The binder, a nanobody, covers a surface of strands, loops and a short helical stretch on an EndoU domain-containing protein from Bacilli. This surface mixes aromatic, polar and charged side chains. Every structure and binding effect described here is a prediction, and nothing has been measured.

Target: MINMRRSSAVVGSFPNGVRVGNIPNHKNKAKRSGEGQAWFPKEWTAEDIKKSGEYVANLPKNRVKGDGEWMFGNYNNVRVGVIKNDGQIGTITPDNSRQP

Starting design: QVQLVESGGGLVQAGGSLKVSCAASGRLSDYARVAWFRQAPGKEREFVSGIYWGGVTLYADSVKGRFTISRDNTKNTVSLQMDSLKPEDTAVYYCAAREFPSGSKYQGDYKTYWGQGTQVTVSS

Predicted complex (target, then binder):
Amino acid sequence: MINMRRSSAVVGSFPNGVRVGNIPNHKNKAKRSGEGQAWFPKEWTAEDIKKSGEYVANLPKNRVKGDGEWMFGNYNNVRVGVIKNDGQIGTITPDNSRQP
Amino acid sequence: QVQLVESGGGLVQAGGSLKVSCAASGRLSDYARVAWFRQAPGKEREFVSGIYWGGVTLYADSVKGRFTISRDNTKNTVSLQMDSLKPEDTAVYYCAAREFPSGSKYQGDYKTYWGQGTQVTVSS
């Protein structure tokens, strides 16, 4: 039996709508409790998220960073973190500790 | 590396108030986030409140409206004022400071430093 409906617990929201919380059965211990998990504002679409990642990855300060390194930048009032794998964007997530 | 020391815990009756404080060996305003967590016996440590970059504060729903987090940069402390305390608030309260990420690792986790904890006991 696979439970595909995972409970999540939002524990707070930054003023810009970024939410933080946890997913109790997450593989990553840092996200199982507390506020290690972040979500983009509810009104952001998948296209907004994709555009934010492309924008941040192409900022001059980030172009010198390699695979596996965090790239940060602000897009539409959200601080967005990006990680590349094999030269491609692999992770796009809001910063869970710093927002405008 | 910062060292964190909590103080101000104790025994208080339900409905009462208590203030816990966190002192640090390093400048707390240099951290991405400073927060209070609590752990009751047999339970996992849970988020209570945090103060984030730029002064934004967050509260767990269970304490919202009753607890107030504040930072005093002159004294280099972060405090949690706890009002209208309930027996279910009984726990060891921990101060935790989260660094900004290194930027060089796939894991991307922010390193967190923890204090030793201070016991808060709320009697019915």

Numbering runs sequentially along each chain, without an antibody scheme. Replacements are always in the binder, and the starting design serves as the current lead until a variant outranks it.

## Trial 1: Positions 98 and 106

What follows from arginine 98 to tyrosine and tyrosine 106 to serine? In the binder's CDR3 loop, Arg98 forms a salt bridge with target Glu35 and hydrogen-bonds to Asn96 and Ser97. Tyr106 lies against target Gly68 and Ile83, bonding backbone to backbone with the glycine.

Result: The variant ranks far lower, with no reliable pose. Losing either the charge pair or the ring's packing could be responsible.

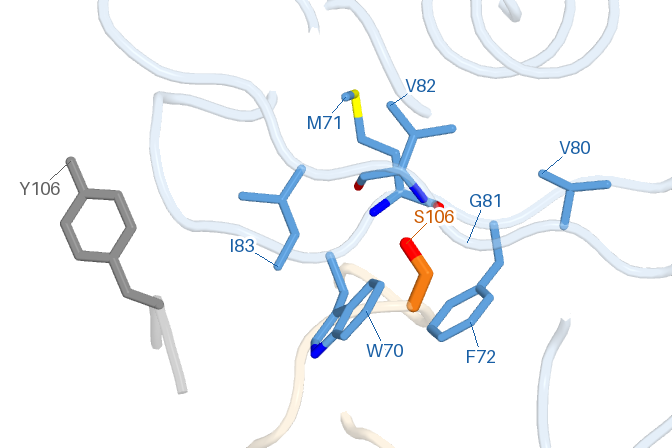
Tyrosine 106 to serine, overlaid on the earlier pose near target Trp70, Phe72 and Ile83, with the old side chain gray, the new one orange and target residues blue. Here and below, any dashes link polar atoms that lie close in one sampled model; only those that persist from model to model count as bonds in the text.

## Trial 2: Positions 101 and 104

How does CDR3 take proline 101 to lysine and serine 104 to leucine? Pro101 rests on target Phe72, while Ser104 grazes Gly68 and Glu69.

Result: This design ranks higher and becomes the current lead. Lys101 lies against target Trp70 and Phe72, and Leu104 against Gly68 and Glu69. Binder Lys105 also gains contacts with target Gly68, Trp70 and Ile83. The longer side chains probably cover this aromatic patch more fully.

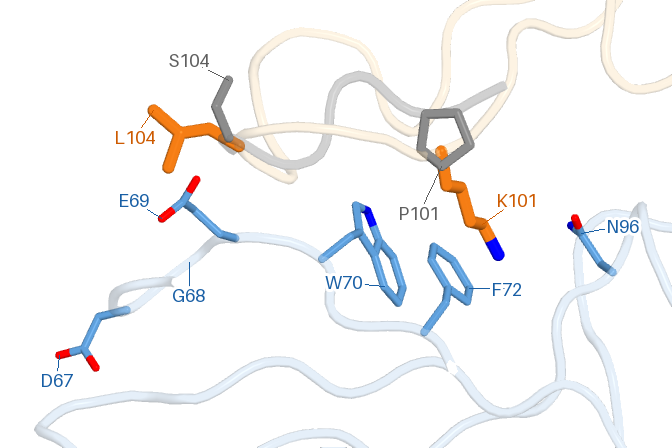
Proline 101 to lysine and serine 104 to leucine, beside target Gly68, Glu69, Trp70 and Phe72.

## Trial 3: Positions 103, 109 and 110

What about glycine 103 to aspartate, aspartate 109 to phenylalanine and tyrosine 110 to phenylalanine, all in CDR3? In the current lead, Gly103 makes a backbone hydrogen bond with target Trp70, Asp109 brushes that residue, and Tyr110 has no consistent partner.

Result: The ranking falls far lower, and placement is uncertain. Giving up glycine's flexibility may disturb the loop, though the other replacements could matter as much.

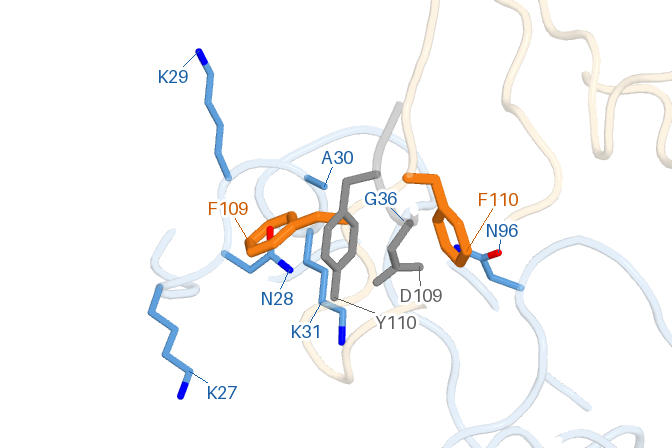
Aspartate 109 and tyrosine 110 to phenylalanine, overlaid on the earlier pose near target Lys29, Ala30 and Asn96.

## Trial 4: Positions 101 and 102

Where do lysine 101 to isoleucine and serine 102 to glycine leave the design? Lys101 spans target Trp70 and Phe72, and Ser102 just reaches Trp70.

Result: It ranks far lower and lacks a dependable pose. Branched isoleucine may fit the rings poorly, or glycine may loosen CDR3.

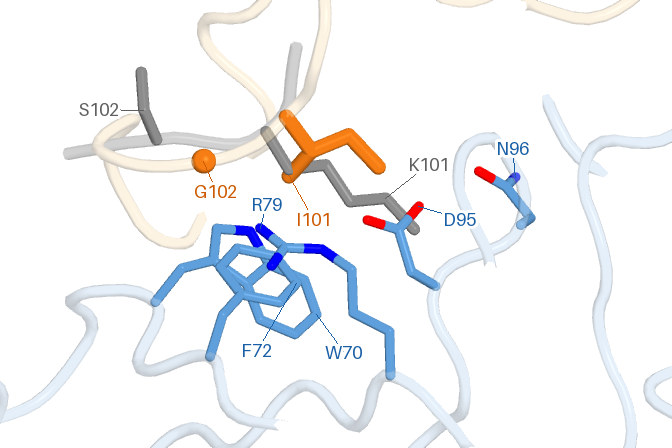
Lysine 101 to isoleucine and serine 102 to glycine, near target Trp70 and Phe72.

## Trial 5: Positions 32, 98 and 102

What comes of alanine 32 to arginine, arginine 98 to tyrosine and serine 102 to tyrosine? Ala32, in CDR1, skims target Ser97, and Ser102 skims Trp70. Binder Arg98 bonds to target Glu35, Asn96 and Ser97.

Result: With no settled pose, the variant ranks far lower. As in trial 1, tyrosine cannot supply arginine's charge, and here the added bulk may also crowd the interface.

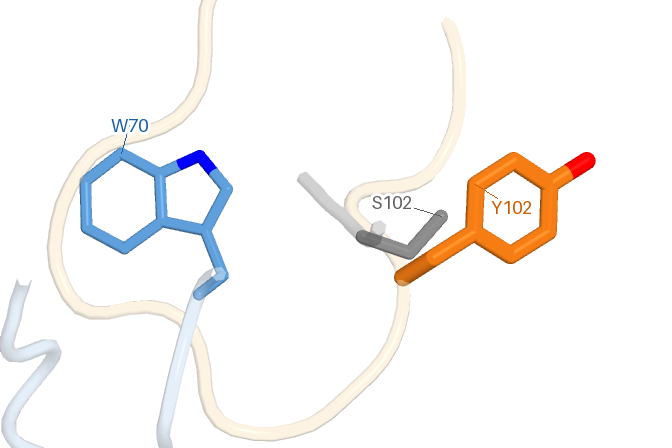
Serine 102 to tyrosine, overlaid on the earlier pose beside target Trp70.

## Trial 6: Positions 52 and 110

How do tyrosine 52 to phenylalanine and tyrosine 110 to threonine fare? Tyr52, in CDR2, sits against target Phe14, Glu35 and Ser97 and hydrogen-bonds to Glu35. Tyr110 has no lasting target contact.

Result: The pair ranks far lower, without a clear placement. Phenylalanine cannot make the hydrogen bond, but that need not be the cause, since Tyr110 may support CDR3 in ways its contacts do not show.

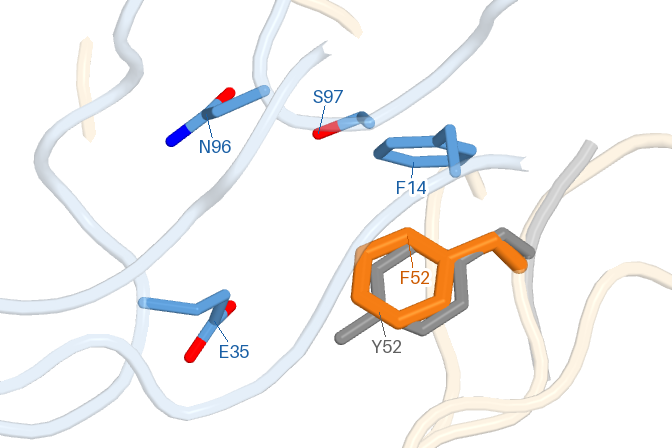
Tyrosine 52 to phenylalanine, near target Phe14, Glu35 and Ser97.

## Trial 7: Positions 98 and 104

What is the effect of arginine 98 to isoleucine with leucine 104 to serine? Binder Arg98 links target Glu35, Asn96 and Ser97, while Leu104 leans on Gly68 and Glu69.

Result: This variant also ranks far lower, its pose unresolved. Isoleucine's side chain offers neither charge nor hydrogen bonds, making it the likelier cause.

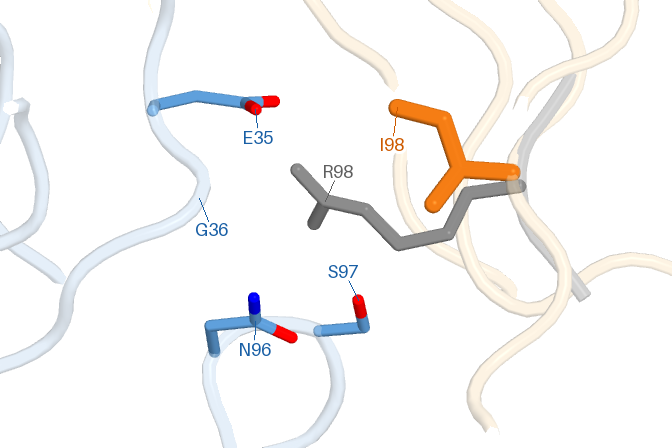
Arginine 98 to isoleucine, overlaid on the earlier pose near target Glu35, Asn96 and Ser97.

## Trial 8: Positions 109 and 110

How does the design respond to aspartate 109 to proline and tyrosine 110 to methionine? Asp109 only brushes target Trp70, and Tyr110 holds no target residue steadily.

Result: It ranks far lower, with no trustworthy pose. The old contacts do not explain this, though a change in loop shape might.

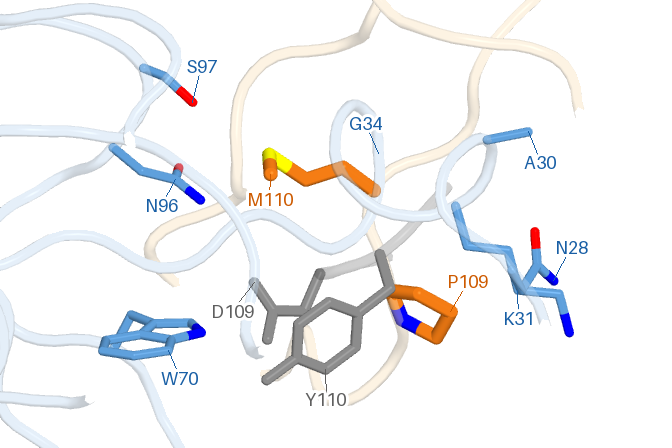
Aspartate 109 to proline and tyrosine 110 to methionine, near target Asn28, Ala30 and Asn96.

## Trial 9: Positions 101, 102 and 104

What happens with lysine 101 to leucine, serine 102 to leucine and leucine 104 to histidine? Lys101 covers target Trp70 and Phe72, Ser102 grazes Trp70, and Leu104 meets Gly68 and Glu69.

Result: Placement becomes uncertain and the design ranks far lower. Together with trial 4, this suggests that hydrophobicity alone is not enough at position 101.

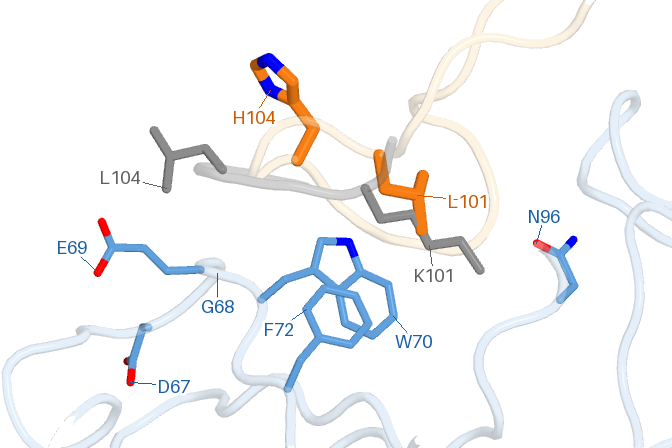
Lysine 101 to leucine and leucine 104 to histidine, near target Gly68, Glu69, Trp70 and Phe72.

## Trial 10: Positions 58 and 110

What do leucine 58 to tryptophan and tyrosine 110 to tryptophan bring? Leu58, in CDR2, rests on target Phe14, while Tyr110 still lacks a regular partner.

Result: They rank far lower and yield no reliable pose. Tryptophan may be too large for either site.

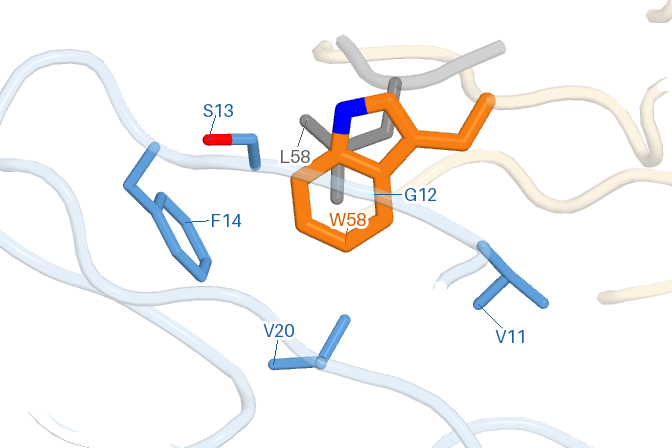
Leucine 58 to tryptophan, near target Val11, Ser13 and Phe14.

## Trial 11: Positions 33, 59 and 98

How do arginine 33 to lysine, tyrosine 59 to tryptophan and arginine 98 to serine combine? Arg33 in CDR1 and Arg98 in CDR3 both form salt bridges with target Glu35. Tyr59, in CDR2, lightly touches target Val11.

Result: The combination ranks far lower, with its pose in doubt. Lysine keeps a positive charge, but neither it nor serine reproduces arginine's flat, hydrogen-bonding tip, which may matter around Glu35.

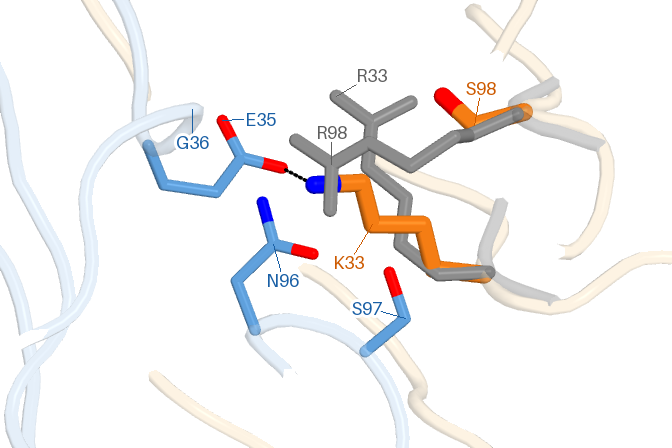
Arginine 33 to lysine and arginine 98 to serine, near target Glu35, Asn96 and Ser97.

## Trial 12: Positions 98 and 104

What about arginine 98 to asparagine with leucine 104 to valine? Binder Arg98 bonds to target Glu35, Asn96 and Ser97, and Leu104 contacts Gly68 and Glu69.

Result: Again the variant ranks far lower and cannot be placed with confidence. Asparagine is polar but short and neutral, so position 98 seems to need reach and charge.

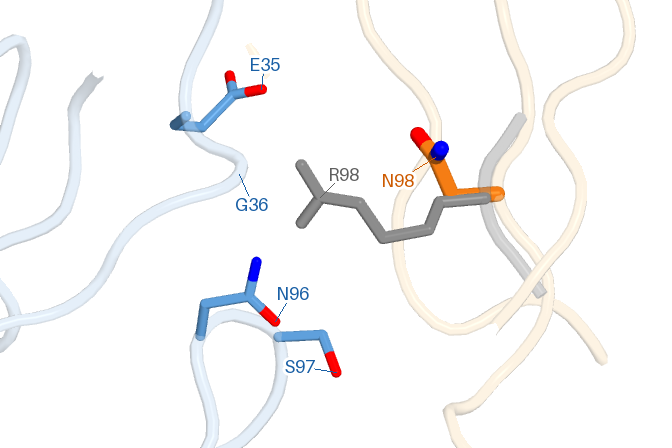
Arginine 98 to asparagine, near target Glu35, Asn96 and Ser97.

## Trial 13: Positions 33, 104 and 110

Where do arginine 33 to asparagine, leucine 104 to alanine and tyrosine 110 to leucine lead? Arg33 pairs with target Glu35, Leu104 lies on Gly68 and Glu69, and Tyr110 makes no persistent contact.

Result: The design ranks far lower, with no dependable pose. The missing salt bridge is a plausible cause, although every variant lacking Tyr110 has fared similarly.

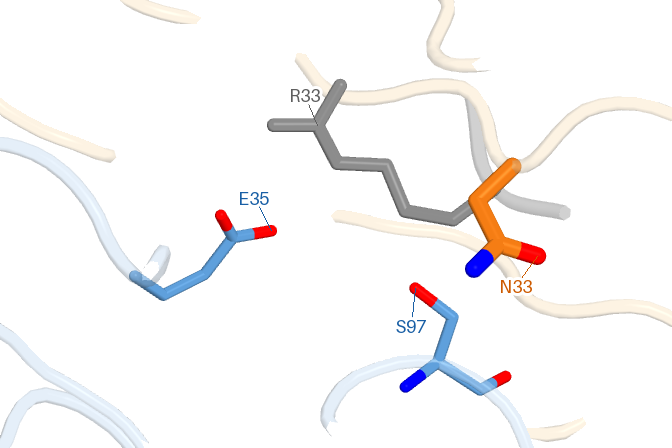
Arginine 33 to asparagine, overlaid on the earlier pose near target Glu35 and Ser97.

## Trial 14: Positions 100 and 102

What follows from phenylalanine 100 to tyrosine and serine 102 to glutamate in CDR3? Phe100 has no stable target contact, and Ser102 just reaches target Trp70.

Result: The pair ranks higher and takes over as the current lead. Glu102 rests on target Phe72 and forms salt bridges with target Arg79 and Arg98, while Tyr100 still has no steady partner. Binder Tyr110 gains a hydrogen bond to target Asn96, but binder Gly103 and Lys105 lose backbone bonds and Leu104 leaves target Glu69. The new charge pairing, unavailable to glycine, tyrosine or leucine at 102, probably outweighs those losses.

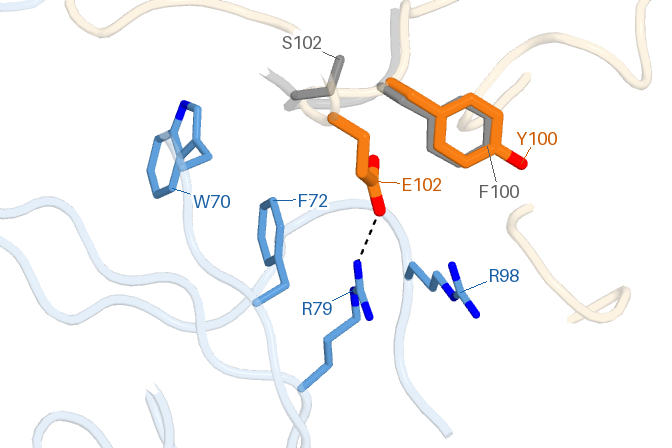
Serine 102 to glutamate and phenylalanine 100 to tyrosine, near target Phe72, Arg79 and Arg98.

## Trial 15: Positions 52, 53 and 104

How do tyrosine 52 to leucine, tryptophan 53 to aspartate and leucine 104 to serine fare? In CDR2, Tyr52 contacts target Phe14 and Ser97 and hydrogen-bonds to Glu35, while Trp53 lies on target Arg98. Leu104 now only grazes target Trp70.

Result: Ranking higher, this variant becomes the current lead. Leu52 keeps the packing without the hydrogen bond, Asp53 skims target Ser97 and Arg98, and Ser104 skims Gly68 and Trp70. Binder Arg33 and Leu58 gain packing on target Glu35, and Leu58 on Val11, while binder Phe37, Phe47 and Val56 shed contacts. This repacking may help, as may an acid near the target's arginine. The hydroxyl at 52 and leucine at 104 appear dispensable here, pointing suspicion toward positions 110 and 98 in trials 6 and 7.

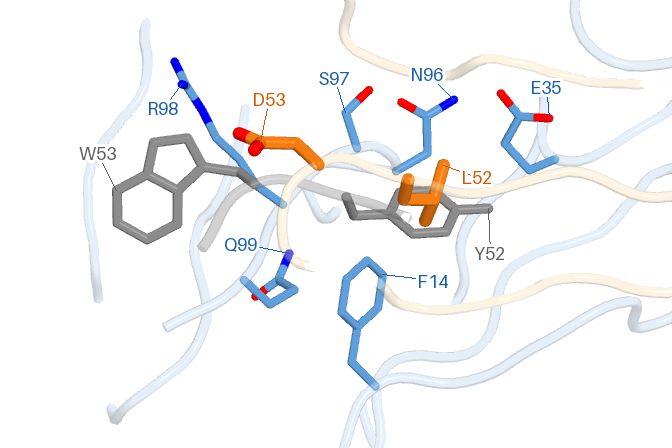
Tyrosine 52 to leucine and tryptophan 53 to aspartate, near target Phe14, Glu35, Ser97 and Arg98.

## Trial 16: Positions 57, 59 and 112

What comes of threonine 57 to arginine, tyrosine 59 to phenylalanine and threonine 112 to asparagine? In CDR2, Thr57 brushes target Val11 and Gly12, and Tyr59 bonds backbone to backbone with Val11. Thr112, in CDR3, has no steady partner.

Result: The design ranks higher and is the new current lead. Contacts at all three positions stay the same, so they do not explain the gain. Binder Asp109 now meets target Lys29, and Tyr110 packs and hydrogen-bonds with target Gly36, suggesting an indirect shift in CDR3.

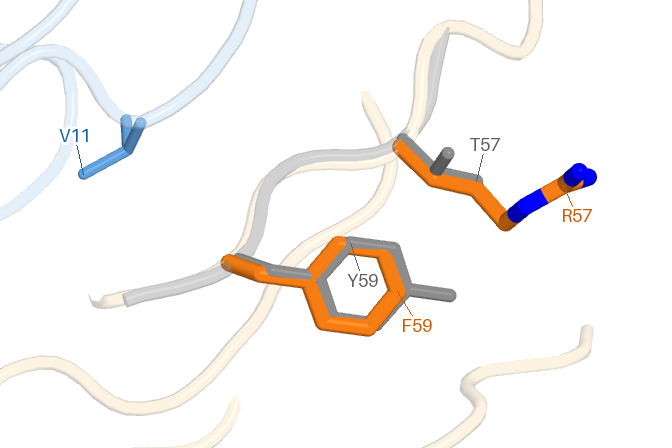
Tyrosine 59 to phenylalanine and threonine 57 to arginine, beside target Val11.

## What the target wants

The best design carries the replacements from trials 2, 14, 15 and 16, with position 104 back at serine. It ranks far higher than the start, and its interface is predicted with confidence.

Final design: QVQLVESGGGLVQAGGSLKVSCAASGRLSDYARVAWFRQAPGKEREFVSGILDGGVRLFADSVKGRFTISRDNTKNTVSLQMDSLKPEDTAVYYCAAREYKEGSKYQGDYKNYWGQGTQVTVSS

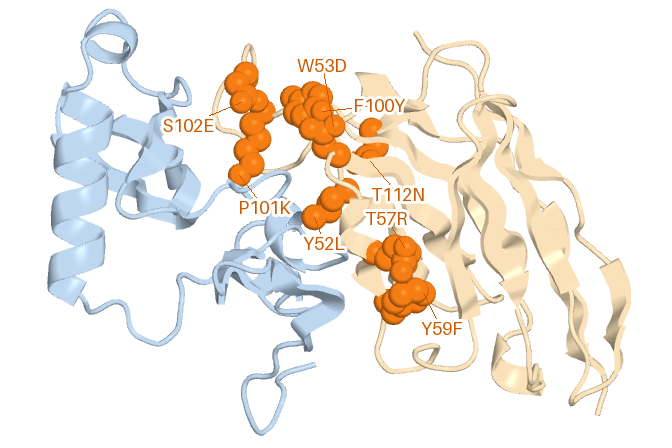
The final complex, with the target pale blue, the binder pale orange and side chains that differ from the start as orange spheres.

Every trial combines replacements, so each position's role is an inference. The predictions favor matched charges: binder Arg33 and Arg98 at target Glu35, binder Glu102 at target Arg79 and Arg98 (despite nearby target Asp95), and binder Asp109 at target Lys29.

They also favor lysine's long chain at 101 across target Trp70 and Phe72, Tyr106 against target Trp70 and Ile83, and Tyr110 bonding to target Gly36 and Asn96. Around target Val11 and Phe14, hydrophobic binder residues Phe47, Leu52, Val56 and Leu58 supply the packing, and position 59 adds a backbone bond.

The predictions argue against replacing Arg33, Arg98 or Tyr110, even when that tyrosine looks idle. More tentatively, they disfavor branched hydrophobic residues at 101, a side chain at 103, and tryptophan at 58 or 59.